Target, a plasmid stabilization protein from Actinomycetes: MSYSVLFRHNAERDAERAQDWYSLHAPEQVDRFTDDLAATITSIRQSPYAFRVLRRDARRAALRIFPYLVWYRIHDELQVIEVLAVVHQRQEHERLQSHLD

Starting design, a 92-residue minibinder: MSKIERLVEEIQEAVENKDAKKGKKKLYELLAALKEMYKEGKHPKAAKFFIEQLEEFLADVDEEGSDEAILKAATGGHAPAYLKKIKEVAAQ

Structure prediction before any mutation:
Amino acid sequence: MSYSVLFRHNAERDAERAQDWYSLHAPEQVDRFTDDLAATITSIRQSPYAFRVLRRDARRAALRIFPYLVWYRIHDELQVIEVLAVVHQRQEHERLQSHLD
Amino acid sequence: MSKIERLVEEIQEAVENKDAKKGKKKLYELLAALKEMYKEGKHPKAAKFFIEQLEEFLADVDEEGSDEAILKAATGGHAPAYLKKIKEVAAQ
């Protein structure tokens, strides 16, 4: 049984904001962004320990095409991957201070 | 079926019926039930995890000031996966 992937509410809003930005500024990229994010989540679910711990117990995976990062935490006892943040690479420092603590 | 399992089903039904007021009411009842599960020592790590996530969700929705915001958030994204996982834990 693979891990269940659960987004923190703020991480859900992160993904929505990115999708909204593309809808307004580059609508042809929205589906590609959404697919890249989904593929990254699938990769995390299939191999959750493939990305090393970078801060406390949080791990980071980069999207393949778009300049976004997925921060997540593994809850082994629950068999849950908690997605903590979906942040643009240039905004990572600011966003992480509000999401990881 | 436990109280938590019944509450999850009632929340899912309220969302399906687009009954935002009932959905919000049942989410607060679920929060209270999860806190009781924690106090009783039943699945304490799971209970704590769900309590924190639900408190954060409800705080954000209350800031928006609309019961319909709960309905919209509960039908989109990953909220259904949370309810499914809570129900699984409560069944153990």

The site spans the target's strand residues S4 to F7, R73, H75, V80 and E82, loop residue R8, and helical residues H9, N10, E12, R13, L78 and H99. The binder faces it mainly with helices 3 and 5. All structures and binding outcomes here are computed, not measured.

## Trial 1: K85→F

Binder K85, in helix 5, hydrogen-bonds to the backbone of target L78 and packs against target V80. With K85→F, predicted affinity slips. The ring touches target L6, L78 and V80, but the hydrogen bond is gone, as is binder A46's contact with target L78. The added packing apparently does not cover these losses.

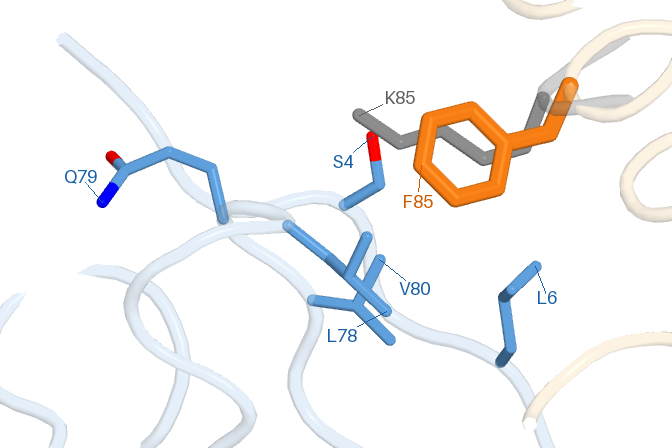
K85→F near target L6, L78 and V80, with the old side chain gray, the new one orange and target residues blue. These views use one predicted model apiece and draw its polar contacts as dashes; the text counts only contacts that most of the models share.

## Trial 2: E56→T

Binder E56, in helix 3, forms a salt bridge with target R8. In the modelled complex, E56→T binds about as favorably as the current lead, still the starting design. Threonine makes no lasting contact, so the bridge seems to contribute little here.

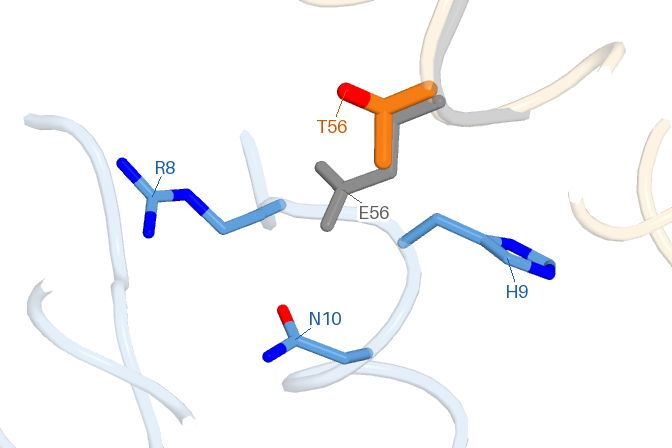
E56→T beside target R8, H9 and N10.

## Trial 3: A81→L

Binder A81, in helix 5, only grazes target V5 and L6. The predicted effect of A81→L is a decrease in binding. Leucine packs against target L6, and binder H78 gains contacts, but helix 3 loses its links to target E77, V80 and H9. The extra bulk may shift how the binder sits.

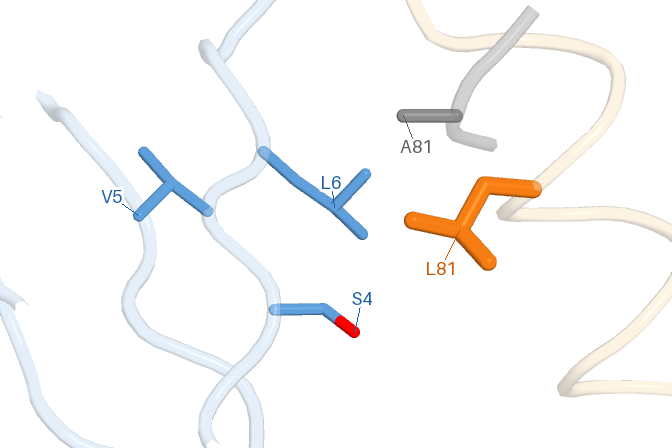
A81→L beside target S4, V5 and L6.

## Trial 4: A46→Q

Binder A46, in helix 3, rests against target L78. In the A46→Q variant, the computed hold on the target is weaker. The binder cannot be placed reliably, so its contacts are unknown. A larger, polar residue may fit poorly against leucine.

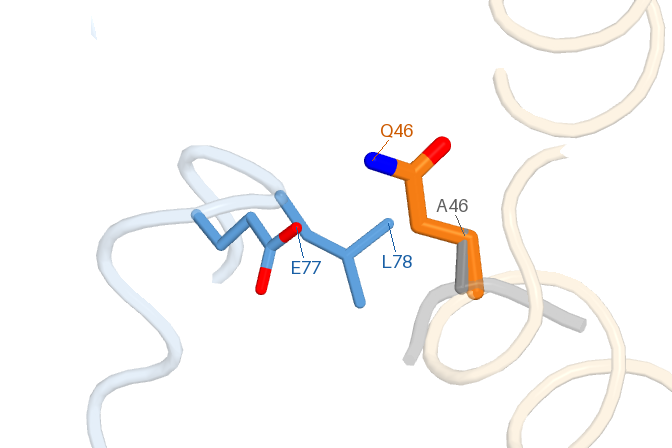
A46→Q beside target E77 and L78.

## Trial 5: H78→A

Binder H78, in helix 5, packs against target F7 and hydrogen-bonds to target E12 through its backbone. With H78→A, predicted affinity is preserved. Alanine keeps both interactions and also touches target E12, suggesting that the histidine ring is dispensable.

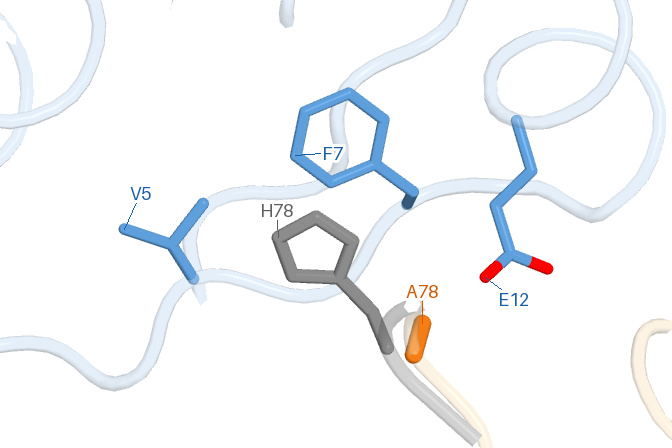
H78→A beside target V5, F7 and E12.

## Trial 6: K85→M

Binder K85 reaches target V80 and the backbone of target L78. In the modelled complex, K85→M binds less favorably than the current lead. Methionine touches target L6 and V80, while neighboring contacts rearrange, including loss of binder G77's hydrogen bond to target E12. Like phenylalanine, it cannot donate lysine's hydrogen bond, a plausible shared cause.

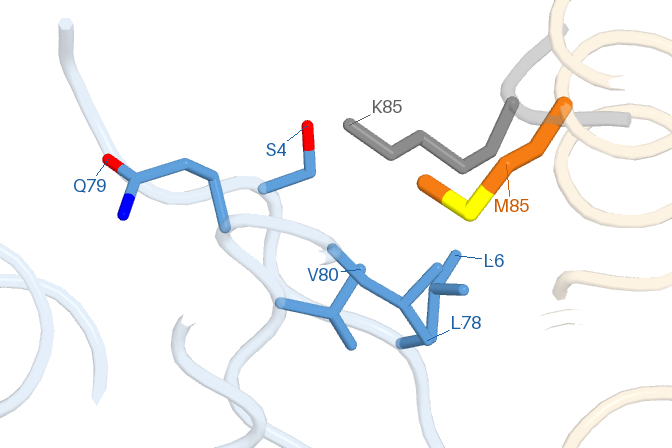
K85→M beside target L6, L78 and V80.

## Trial 7: F49→Y

Binder F49, in helix 3, lies against target L6, H75, L78, V80 and E82. The prediction for F49→Y is a drop in binding. No trustworthy arrangement of the complex emerges. There may be no room for the added hydroxyl, though no contacts are available to confirm this.

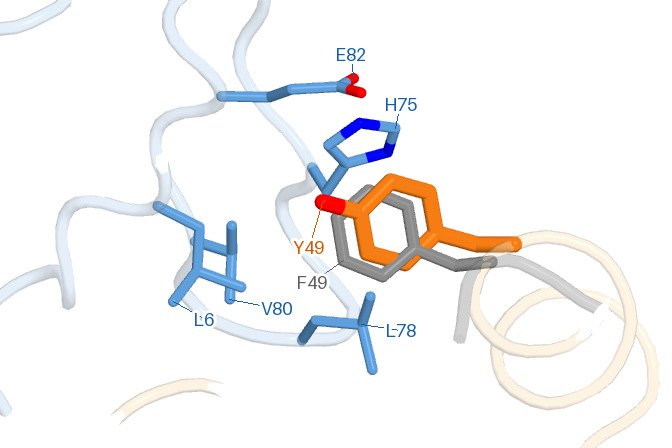
F49→Y among target L6, H75, L78, V80 and E82.

## Trial 8: E56→D

Binder E56 pairs with target R8. In the E56→D variant, the computed hold is essentially unchanged. Aspartate keeps the charge but is shorter and makes no persistent contact, again suggesting that the starting design does not depend on this bridge.

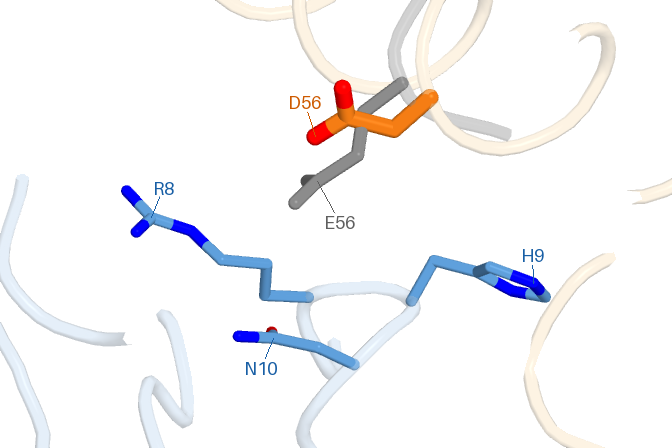
E56→D beside target R8, H9 and N10.

## Trial 9: F49→L

Binder F49 covers the largely nonpolar patch of target L6, L78 and V80, plus H75 and E82. With F49→L, predicted affinity climbs, and this variant becomes the current lead. Of these, leucine touches only H75 and E82.

Binder E52 gains a salt bridge to target R8, despite nearing the like-charged target E82, and binder Q53 packs against target R8. Binder K45's salt bridge to target E77 and Q53's hydrogen bond to target E82 disappear. A side chain smaller than either aromatic probably lets helix 3 settle toward target R8.

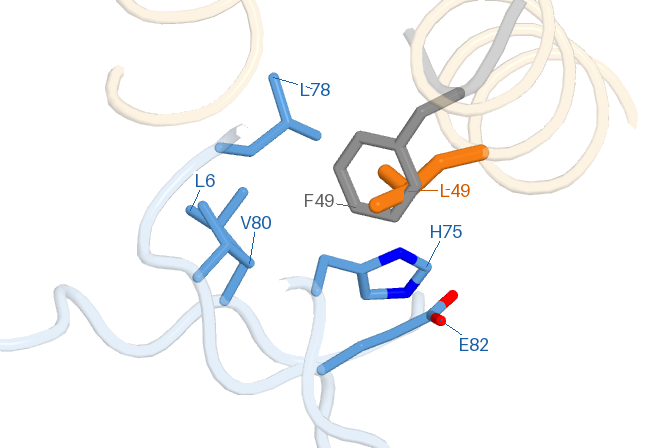
F49→L among target L6, H75, L78, V80 and E82.

## Trial 10: D60→L

Binder D60, in helix 3, packs against and hydrogen-bonds to target H9, and forms a salt bridge with target R13. In the modelled complex, D60→L binds far less favorably than the current lead. Leucine keeps only the packing. Binder E52 also loses its bridge to target R8, and binder Q53 lets go of target H9, so the carboxylate likely anchors this stretch of helix.

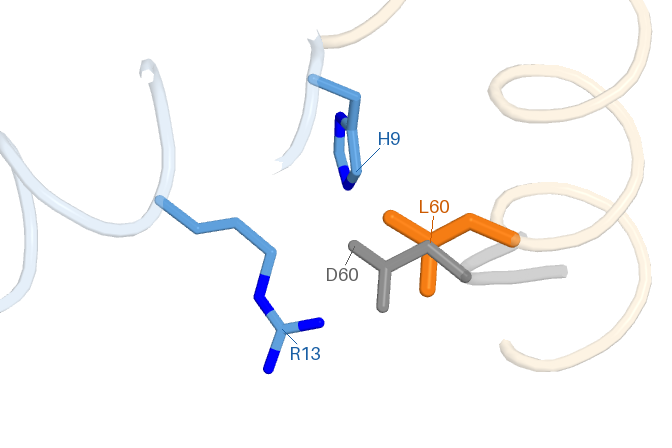
D60→L beside target H9 and R13.

## Trial 11: Q53→N

Binder Q53, in helix 3, touches target R8 and H9 and hydrogen-bonds to the latter's backbone. The predicted effect of Q53→N is an increase in binding, and it joins F49→L in the current lead. Asparagine keeps the hydrogen bond and the contact with target R8. No new contact explains the gain, but a shorter amide may form the same bond with less flexibility to give up.

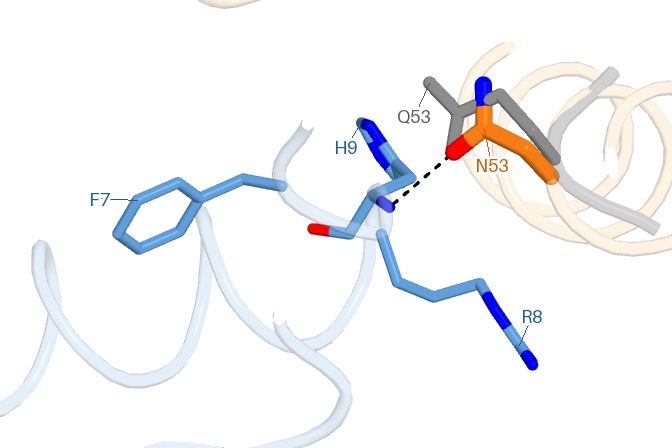
Q53→N beside target F7, R8 and H9.

## Trial 12: E64→Y

Binder E64, in helix 3, has no stable contact with the target. In the E64→Y variant, the computed hold is about the same. Tyrosine finds no partner either, so the position probably lies outside the interface.

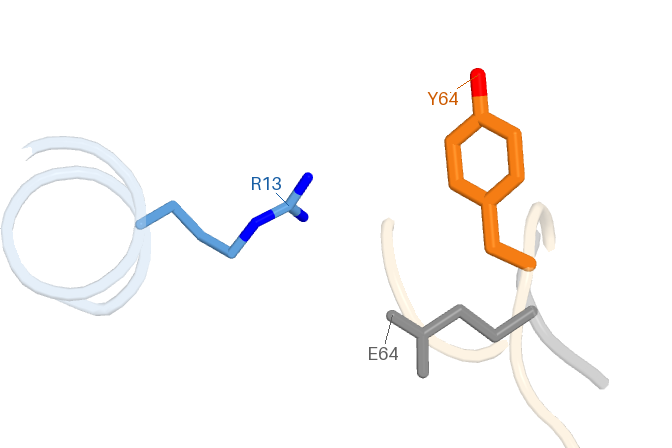
E64→Y with target R13.

## Trial 13: N53→L

Binder N53 touches target R8 and hydrogen-bonds to the backbone of target H9. With N53→L, predicted affinity falls. Leucine packs against target L6 and R8 but cannot make the bond that both amides do, which likely matters. Binder E56 also loses contacts with target R8 and N10, and binder Y82 with target L6.

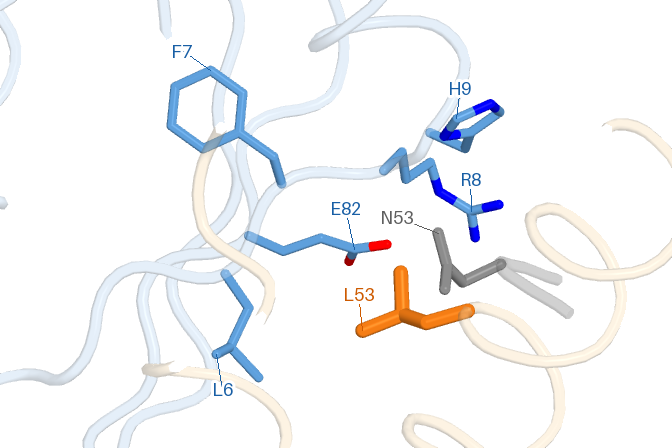
N53→L beside target L6, R8 and H9.

## Trial 14: H78→Q

Binder H78 now packs against target F7 and E12, with its backbone still bonded to the latter. In the modelled complex, H78→Q binds more favorably than the current lead and is carried forward. Glutamine keeps these contacts and adds a hydrogen bond to the backbone of target F7. Neither histidine nor alanine makes that bond, so it is the likely source of the gain.

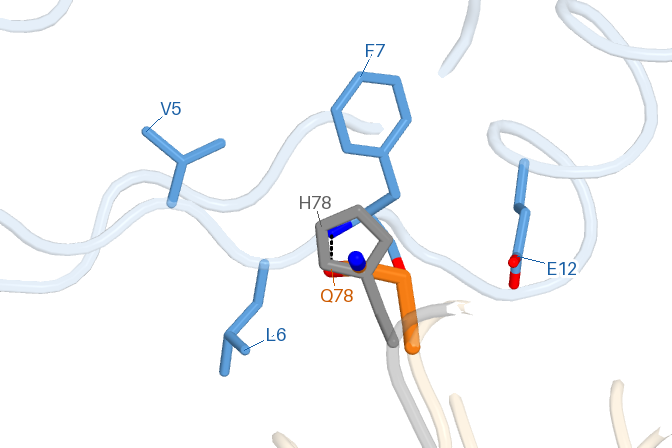
H78→Q beside target V5, L6, F7 and E12.

## Trial 15: G77→P

Binder G77, in the loop before helix 5, just brushes target E12. For G77→P, no clear change in binding is predicted. Proline makes equally little contact, and binder Q78 loses its backbone hydrogen bond to target E12. That bond may be minor, or a stiffer loop may offset its loss.

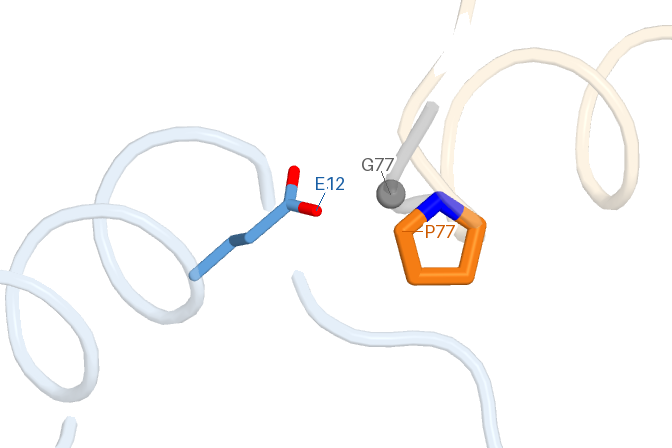
G77→P beside target E12.

## Trial 16: E63→A

Binder E63, in helix 3, makes no sustained target contact. In the E63→A variant, the computed hold stays about level. Alanine likewise has no partner, consistent with a position away from the target.

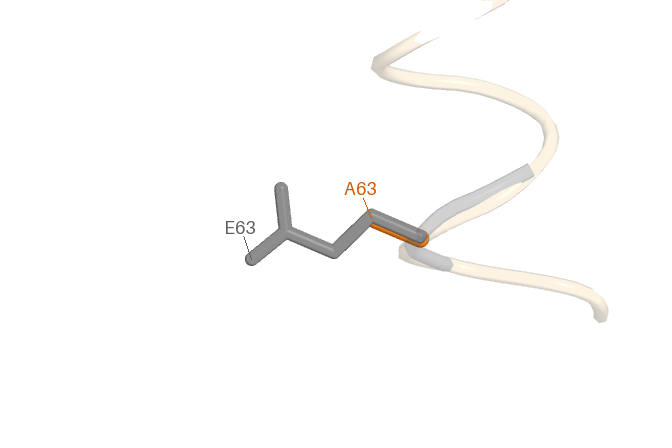
E63→A, with no target residue close enough to draw.

## Trial 17: Y82→L

Binder Y82, in helix 5, packs against target L6 and F7 and hydrogen-bonds to the latter's backbone. With Y82→L, predicted affinity drops sharply. Leucine only skims target L6. Binder N53 and K85 pick up contacts, but N53 loses its bond to target H9, and binder E56 its packing on target R8 and H9. Tyrosine's ring and hydroxyl may both matter, and this mutation cannot separate them.

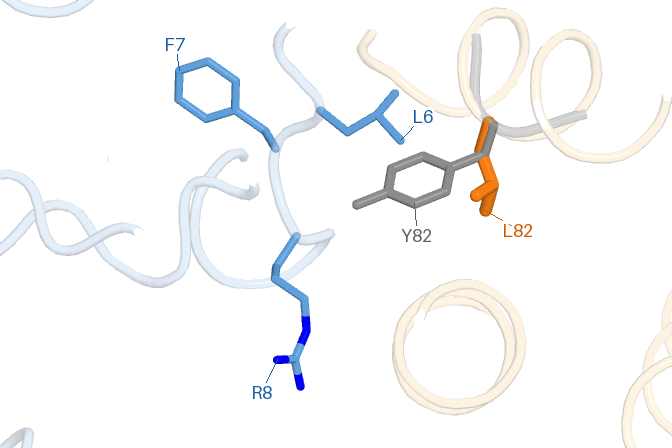
Y82→L beside target L6, F7 and R8.

## What the target wants

The best design carries F49→L + Q53→N + H78→Q. It is predicted to bind far better than the start, with a confidently modelled interface.

Final sequence: MSKIERLVEEIQEAVENKDAKKGKKKLYELLAALKEMYKEGKHPKAAKLFIENLEEFLADVDEEGSDEAILKAATGGQAPAYLKKIKEVAAQ

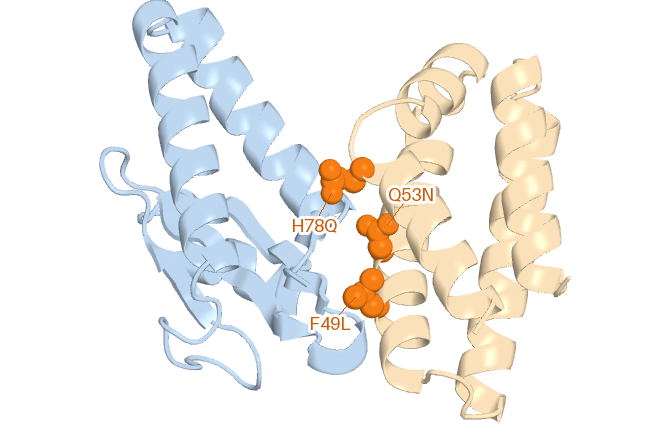
The final complex, with the target pale blue, the binder pale orange and side chains that differ from the start as orange spheres.

The predictions favor a binder that hydrogen-bonds to the target's backbone around F7 and H9. Binder Y82 and Q78 serve F7, and a short amide at binder 53 serves H9. An acid at binder 60 meets target H9 and R13, with binder F57 packing alongside on H9. Putting leucine at 60 or 82 carries the largest predicted costs.

Modest size is favored elsewhere on the binder: leucine over an aromatic at 49, and alanine at 46 and 81. Binder E52 and E56 both pair with target R8 in the final model, although E56 is replaceable in the starting design. The mutations tried at binder 63, 64 and 77 make little predicted difference. The main things to avoid are extra bulk at 46, 49 or 81, and trading a hydrogen-bonding side chain for a hydrophobic one at 53, 60, 82 or 85.